The surface covered by this minibinder is a patch of a HAD family hydrolase where loops, helices and a little strand come together. It mixes greasy side chains, including a leucine, a proline and a methionine, with hydroxyl groups and charges. Every structure and binding effect described here was predicted by computer rather than measured.

Target sequence: MAILISFDIDGTLEVGDPPGVLTLDMMRSAQDKGCWIGSCSDRTLSGQRDLWEHHDIRVDFVAAKPMLREIMSRFKADGYYHIGDREDLDKRYALDAGFEFLWPHEAILMPWFLSDDNPERP

Starting binder, 65 residues: SIKKMLSELESVAKQLQSEDLKILYEFARSSAKQGKLEKMPHQIKFIQPNIAEFKAEVAAIKAAQ

Predicted structure:
Amino acid sequence: MAILISFDIDGTLEVGDPPGVLTLDMMRSAQDKGCWIGSCSDRTLSGQRDLWEHHDIRVDFVAAKPMLREIMSRFKADGYYHIGDREDLDKRYALDAGFEFLWPHEAILMPWFLSDDNPERP
Amino acid sequence: SIKKMLSELESVAKQLQSEDLKILYEFARSSAKQGKLEKMPHQIKFIQPNIAEFKAEVAAIKAAQ
Repeated sequence: MAILISFDIDGTLEVGDPPGVLTLDMMRSAQDKGCWIGSCSDRTLSGQRDLWEHHDIRVDFVAAKPMLREIMSRFKADGYYHIGDREDLDKRYALDAGFEFLWPHEAILMPWFLSDDNPERP
Repeated sequence: SIKKMLSELESVAKQLQSEDLKILYEFARSSAKQGKLEKMPHQIKFIQPNIAEFKAEVAAIKAAQ
């Protein structure tokens, strides 16, 4: 089962401004489990790419928040999640695109963020 | 103007050979063709900062040549 996870940065990830509760190790864990990962943020595309290169995270996409439907069309997955902290942006665009929406405090409980799992491909 | 914005975005996407910008351009063009940018002007807030930043990057590359 392939899951796609889109992250807002500011207010959502520990590296955001303001910082959020999700860590970069959680992103790495999800990717190690075979999830598609990337960011959909108000930051510019180059700003998002620079952030990921700085932290050695090889994301599958960077985009703007209104582009979630375009992300869905480019990646075949069994579930699509967007994690963000703004009802008027993150939640609105996620639901309009057909994504599941998670608040950061909800997302930290998801099984693909478990830090002790081995990166195995069945 | 929306037309000028799209032209600038296409130009920087080609000059930088950036797949991310190409996808952003196609999104912006499709949204404008459907009238969504005029009806949902907040989407322009996501597009315009990218254009400004990448125009500056193109200018910096040309100045270094």

The starting binder met the target with its second and third helices. On helix 2, Asp20 formed a salt bridge with the target's Arg49, while Ile23, Leu24 and Phe27 covered an area that included the target's Leu45, Pro66 and Met67. Helix 3 added packing from Phe46 and Phe54 and hydrogen bonds from His42, Asn50 and Glu53. Each variant was made from, and compared with, the best design up to that point, called the parent sequence.

## Variant 1: Q43F

With Q43F in place, the binder was predicted to bind the target far better. Gln43, on helix 3, had made no consistent contact, whereas the new phenylalanine lay against the target's Ala64, Pro66 and Met67. The binder's Met40 also came to rest on that proline, and its His42 on the target's Leu89. Covering a nonpolar patch with a nonpolar ring probably explains the gain. Q43F was carried forward.

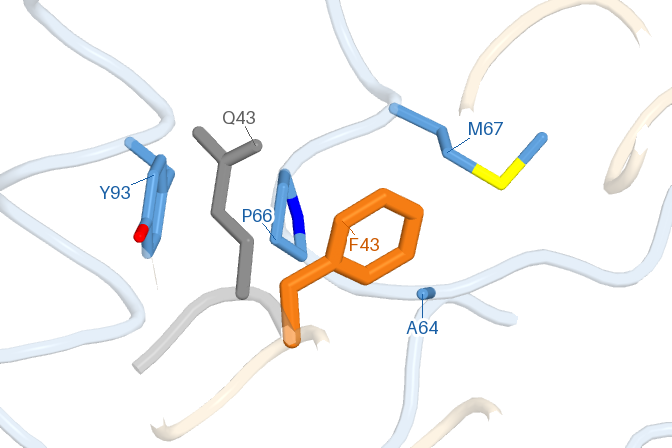
Q43F, with the old side chain in gray, the new one in orange, and target residues Ala64, Pro66, Met67 and Tyr93 in blue. Only one of the repeated predictions is pictured each time, with dashes for its possible hydrogen bonds; a bond that most other predictions lack is treated as absent in the text.

## Variant 2: H42L

Between the H42L variant and the parent sequence, the better predicted binder was the parent, by a wide margin. His42, on helix 3, had rested against the target's Leu89, but leucine only grazed that residue and its neighbour Tyr93. A hydrophobic partner does not guarantee that a greasier side chain will help: histidine's flat shape or its polar nitrogens may have mattered here.

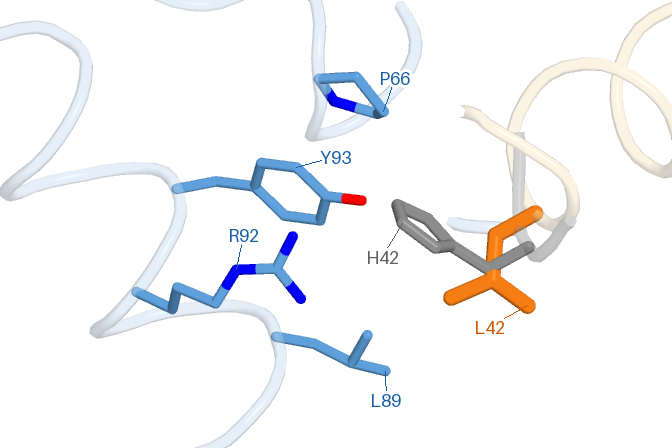
H42L beside the target's Pro66, Leu89, Arg92 and Tyr93.

## Variant 3: D20F

The D20F variant's affinity was estimated to be far lower than that of the parent sequence. Phenylalanine has no charge with which to continue the salt bridge between helix 2 and the target's Arg49, and the variant could not be placed reliably on the target. Lost charge, added bulk or both could have been responsible.

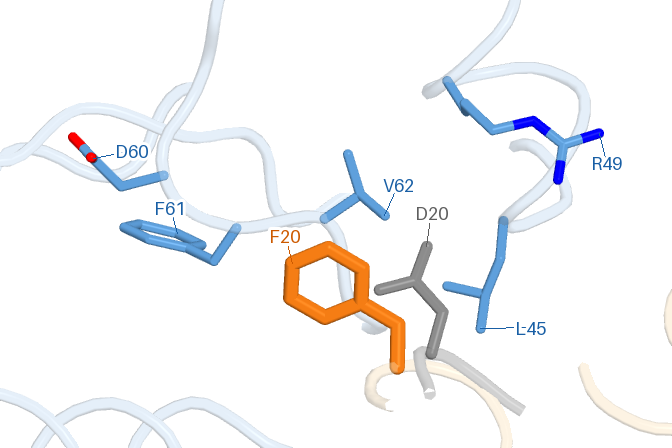
D20F with the target's Leu45, Arg49, Phe61 and Val62.

## Variant 4: D20V

The thing to know about D20V is that it greatly weakened the modelled interaction. The salt bridge to the target's Arg49 was again removed, and the binding geometry again became uncertain. Because valine is close to aspartate in size, this points toward the missing carboxylate as the problem shared with D20F.

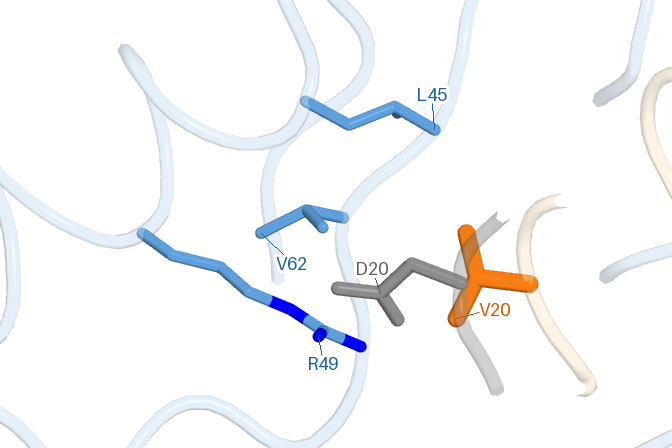
D20V near the target's Leu45, Arg49 and Val62.

## Variant 5: L24I

The L24I variant was expected to associate with the target much less readily than the parent sequence. Leu24, on helix 2, had sat against the target's Leu45, and with isoleucine no dependable arrangement emerged. Isoleucine has the same atoms but branches closer to the backbone, which may have suited this helical packing site poorly.

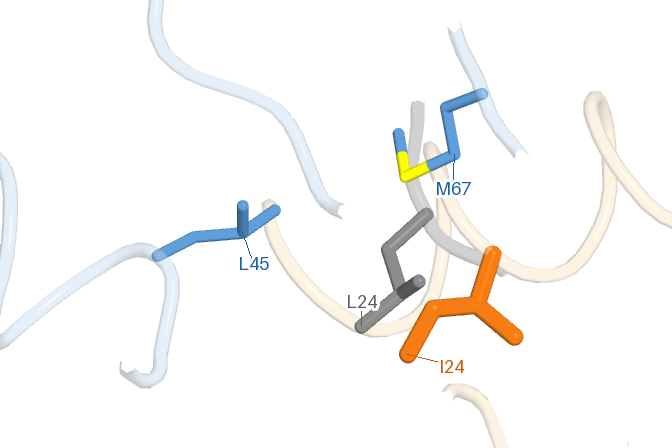
L24I alongside the target's Leu45 and Met67.

## Variant 6: L21Y/L24V

Carrying L21Y/L24V, the binder was predicted to bind worse. On helix 2, Tyr21 settled against the target's Leu45, which Leu21 had only brushed, and Val24 touched both Leu45 and Met67 of the target. These contacts do not explain the decline. Valine branches near the backbone as isoleucine does and may share its drawback, but the tyrosine's effect cannot be separated out.

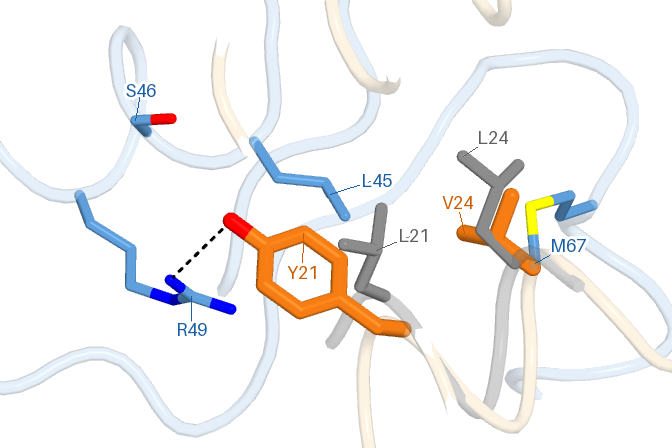
L21Y/L24V with the target's Leu45, Ser46, Arg49 and Met67.

## Variant 7: F27D

Of the parent sequence and the F27D variant, the parent was computed to be much the better binder. Phe27 had reached from helix 2 to the target's Pro66, Met67 and Glu70, while the variant had no trustworthy placement. Aspartate would leave nonpolar surface uncovered and bring a negative charge close to a glutamate, both plausible penalties.

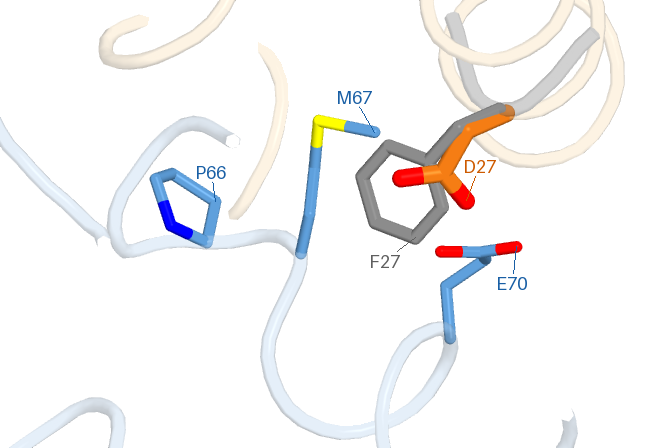
F27D laid onto the parent's pose, with the target's Pro66, Met67 and Glu70.

## Variant 8: F43Y

For F43Y, estimated affinity fell far below that of the parent sequence. Tyrosine kept the contact with the target's Pro66 and reached its Tyr93, but gave up its Ala64 and Met67, and contacts shifted elsewhere on both binder helices. The only chemical difference is a hydroxyl group, which may have been too polar or too long for the spot phenylalanine occupied.

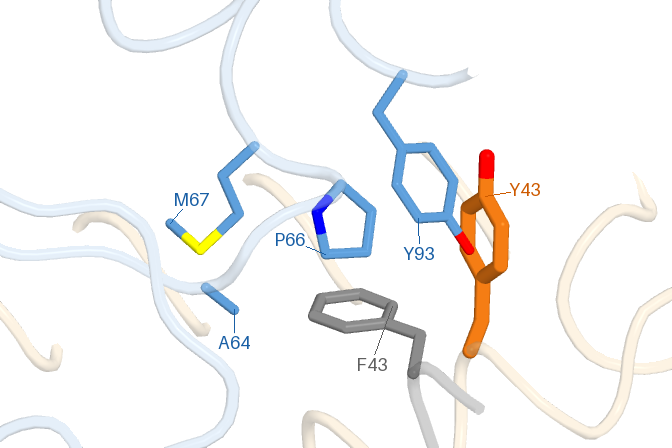
F43Y among the target's Ala64, Pro66, Met67 and Tyr93.

## Variant 9: H42M

The main point about H42M is that it sharply weakened the predicted interaction. Histidine had leaned on the target's Leu89, but with methionine the complex was too uncertain for contacts to be read. Branched and flexible nonpolar replacements had now both fared badly, suggesting that binder position 42 needed something the histidine ring supplied.

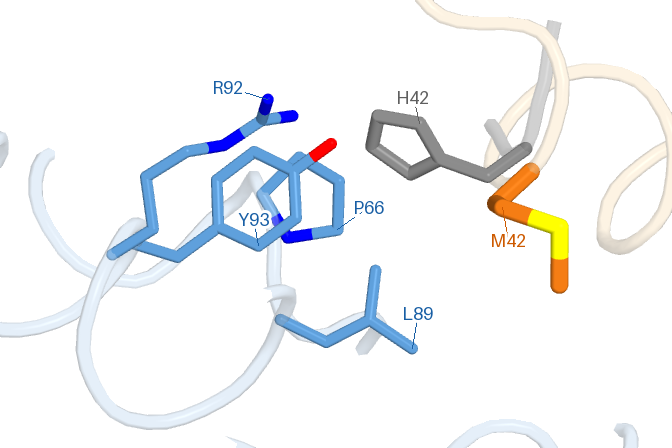
H42M near the target's Pro66, Leu89, Arg92 and Tyr93.

## Variant 10: D20Y/E53T

As modelled, the D20Y/E53T variant associated far less readily than the parent sequence. It replaced both the partner of the target's Arg49 and the helix 3 glutamate that hydrogen bonded to the target's Thr44 and Ser46, and no convincing complex resulted. The earlier results suggest that losing the binder's Asp20 could have been enough, so little can be said about threonine at 53.

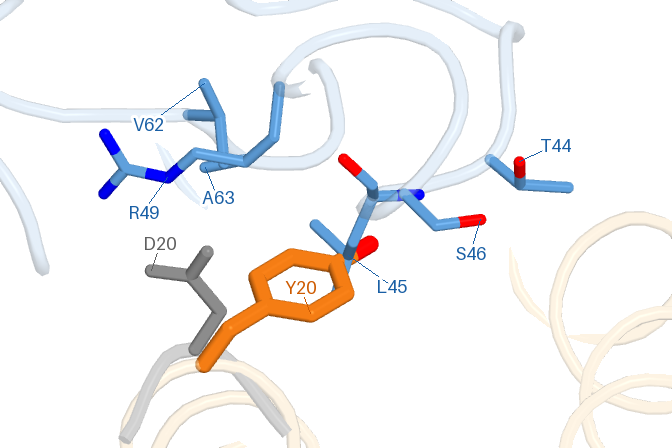
D20Y, with the variant laid onto the parent's pose, near the target's Leu45, Arg49 and Val62.

## Variant 11: M40V/F46W

With M40V/F46W, the binder was expected to bind far worse. Its loop residue Met40 had touched the target's Pro66, and Phe46 on helix 3 had fitted against the target's Asp42, Leu45 and Ala64. The variant's position on the target was unresolved. Valine may have been too short or tryptophan too large, but neither mutation was tried alone.

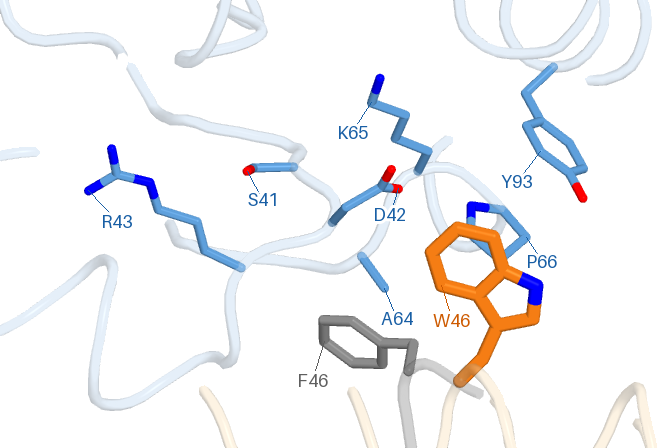
F46W with target residues including Asp42, Arg43, Ala64 and Pro66.

## Variant 12: F43W

When F43W was set against the parent sequence, the predictions strongly favored the parent. Despite its larger ring, tryptophan made no lasting contact where phenylalanine had covered the target's Ala64, Pro66 and Met67. A new salt bridge from the binder's Lys45 to the target's Asp42 did not make up the difference. Together with F43Y, this suggests a site with little room beyond a plain phenyl ring.

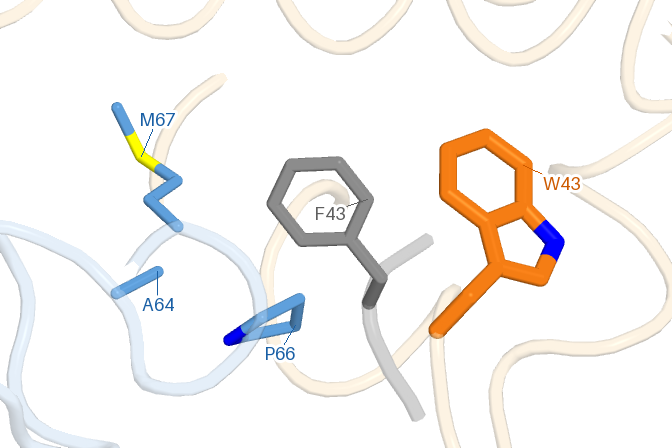
F43W beside the target's Ala64, Pro66 and Met67.

## Variant 13: P49D/E53D

The affinity of P49D/E53D was estimated to be higher than that of the parent sequence. Contacts at these helix 3 positions hardly changed: Asp49 skimmed the target's Thr44 as proline had, and Asp53 kept the hydrogen bonds to the target's Thr44 and Ser46. Between them, the binder's Asn50 gained packing against the target's Leu45.

Proline lacks the backbone hydrogen that helps hold a helix together, so replacing it may have eased this stretch, though the shorter acid at 53 could also have helped. Both mutations were carried forward.

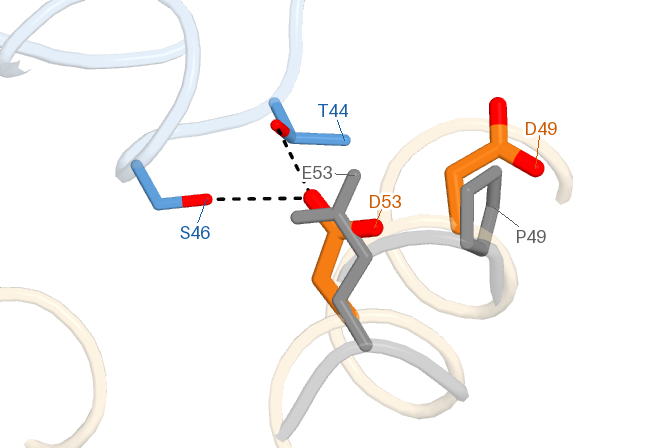
P49D/E53D next to the target's Thr44 and Ser46.

## Variant 14: P41K/F43L

What P41K/F43L did was weaken the computed interaction. Binder position 41, on helix 3, made no regular target contact as either proline or lysine. Leu43 still reached the target's Pro66 but not its Ala64 or Met67, and the binder's Met40 lost touch with that proline as its Lys39 and His42 gained it. Thinner coverage of the nonpolar patch is a reasonable explanation, although P41K may have contributed.

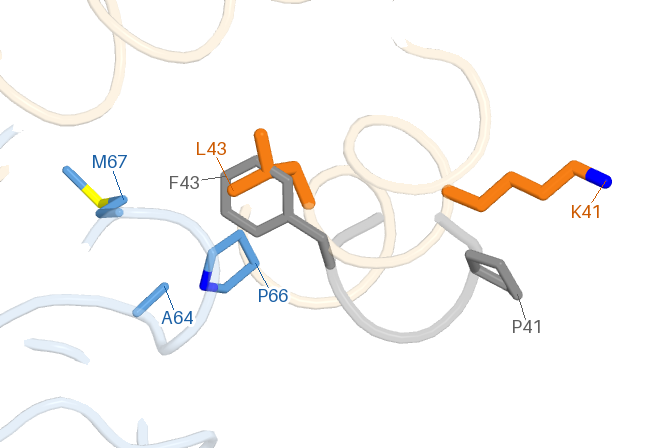
P41K/F43L with the target's Ala64, Pro66 and Met67.

## Variant 15: E57R

The E57R variant was predicted to associate more readily than the parent sequence. Glu57, farther along helix 3, had no stable hold on the target. Arginine lay against the target's Ser46 and formed a salt bridge with its Asp50, although the binder's Asp53 lost its hydrogen bond to that serine. Offering a long, positive side chain to an acidic neighbour probably outweighed the loss. E57R joined the parent sequence.

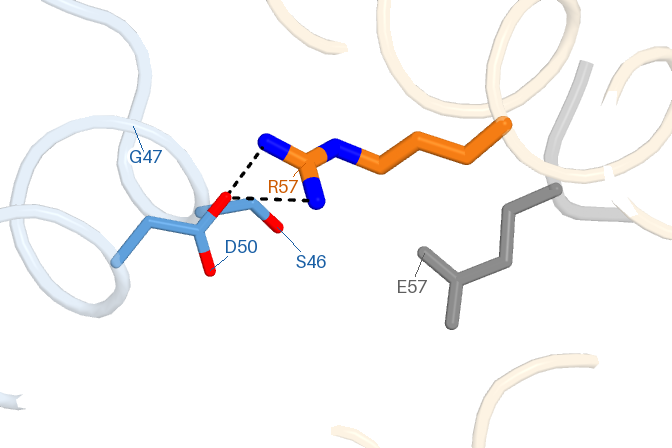
E57R, with the old binder laid onto the new pose, beside the target's Ser46, Gly47 and Asp50.

## Variant 16: F54G

Once F54G was in place, the binder was computed to bind better. Phe54, on helix 3, had touched the target's Leu45 and Ser46 in the starting design, but by this stage it had no persistent target contact, and glycine made none either. The contacts leave the gain unexplained, and glycine is usually unfavorable in a helix. F54G was carried forward.

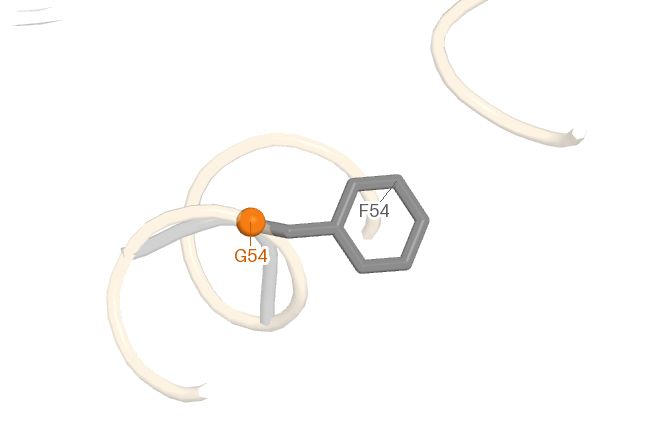
F54G, with no target residue close enough to be drawn.

## Variant 17: F46L

Of the F46L variant and the parent sequence, neither stood out as the better predicted binder. Leucine kept this helix 3 position against the target's Asp42 and traded the target's Leu45 and Ala64 for Pro66. Elsewhere, the binder's His42 gained a hydrogen bond to the target's Tyr93, while the binder's Met40 lost contacts. Such gains and losses may have balanced, and the parent kept Phe46.

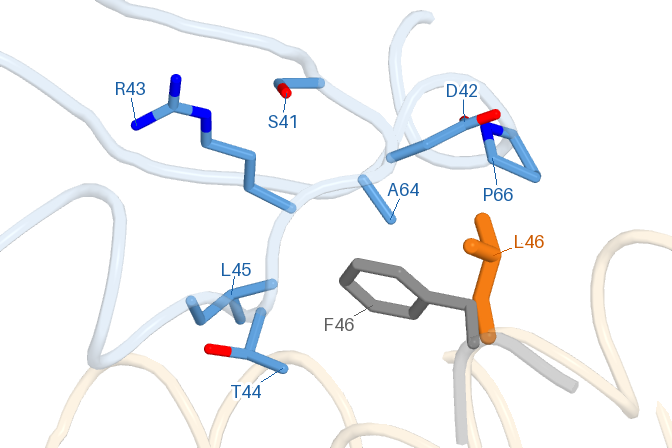
F46L among target residues including Asp42, Leu45, Ala64 and Pro66.

## Variant 18: N50T

The estimated affinity of N50T was lower than that of the parent sequence. Asn50, on helix 3, had rested on the target's Thr44 and hydrogen bonded to the backbone of its Leu45. Threonine touched that leucine without making the bond. A backbone partner has little freedom to move, so threonine's shorter reach plausibly accounts for the loss.

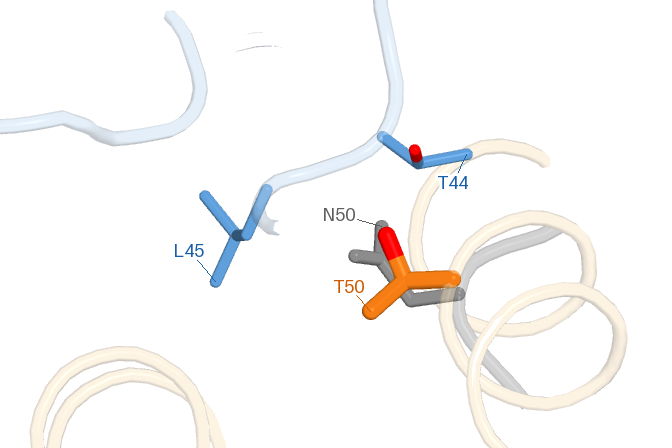
N50T beside the target's Thr44 and Leu45.

## Variant 19: D20N/D53S

The D20N/D53S variant was expected to associate far less readily than the parent sequence. Asn20 still touched the target's Leu45 but lost its Val62 and the salt bridge to its Arg49. Ser53 exchanged packing on the target's Thr44 for a hydrogen bond to its Ser46, and the binder's Arg57 let go of the target's Ser46 and Asp50. Asparagine is close to an uncharged aspartate, so the result fits a need for charge at binder position 20, though D53S may share the blame.

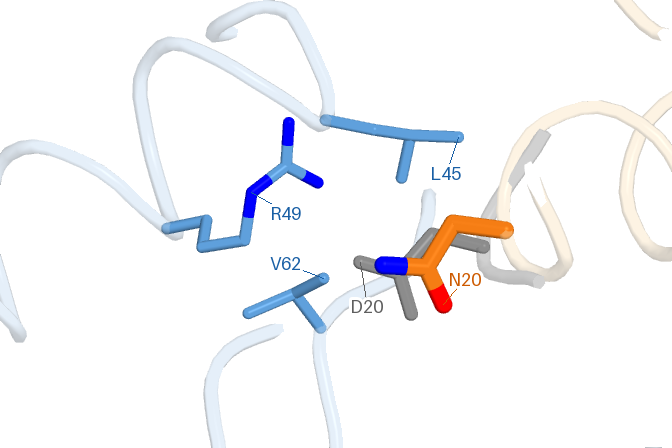
D20N with the target's Leu45, Arg49 and Val62.

## The design and its target

The best design overall was variant 16, carrying Q43F/P49D/E53D/F54G/E57R. It was predicted to bind far better than the starting binder, and its interface was modelled with confidence.

Final sequence: SIKKMLSELESVAKQLQSEDLKILYEFARSSAKQGKLEKMPHFIKFIQDNIADGKARVAAIKAAQ

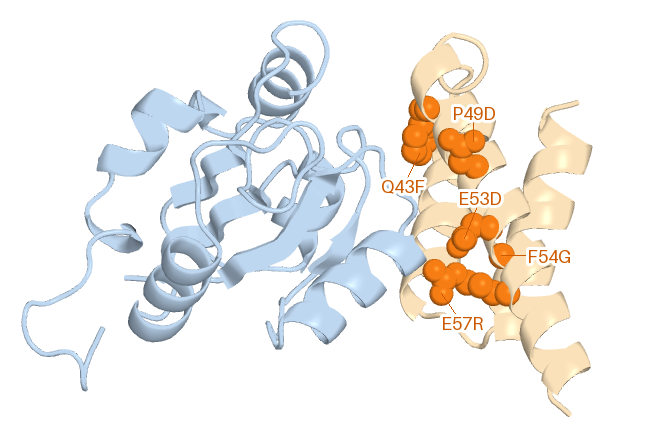
The whole final complex, with the target in pale blue, the binder in pale orange and the side chains that differ from the start as orange spheres.

The predictions favored closely fitted nonpolar side chains over the target's Leu45, Ala64, Pro66 and Met67. On the binder, that meant leucine at 24 and phenylalanine at 27 and 43, with either phenylalanine or leucine at 46. Around them, the favored polar residues were aspartate at 20 for the target's Arg49, histidine at 42 near the target's Asp42 and Leu89, asparagine at 50 for the backbone of the target's Leu45, and arginine at 57 for the target's Asp50. Aspartates at binder positions 49 and 53 were favored as a pair, and glycine at 54 for reasons the contacts did not reveal.

The changes to avoid in the binder, by these predictions, were removing the charge at 20, introducing an acid at 27, making 42 nonpolar, and moving to tyrosine or tryptophan at 43. Even conservative swaps, isoleucine at 24 and threonine at 50, lowered predicted affinity, so this surface appeared to ask for a particular shape and reach as well as matching chemistry.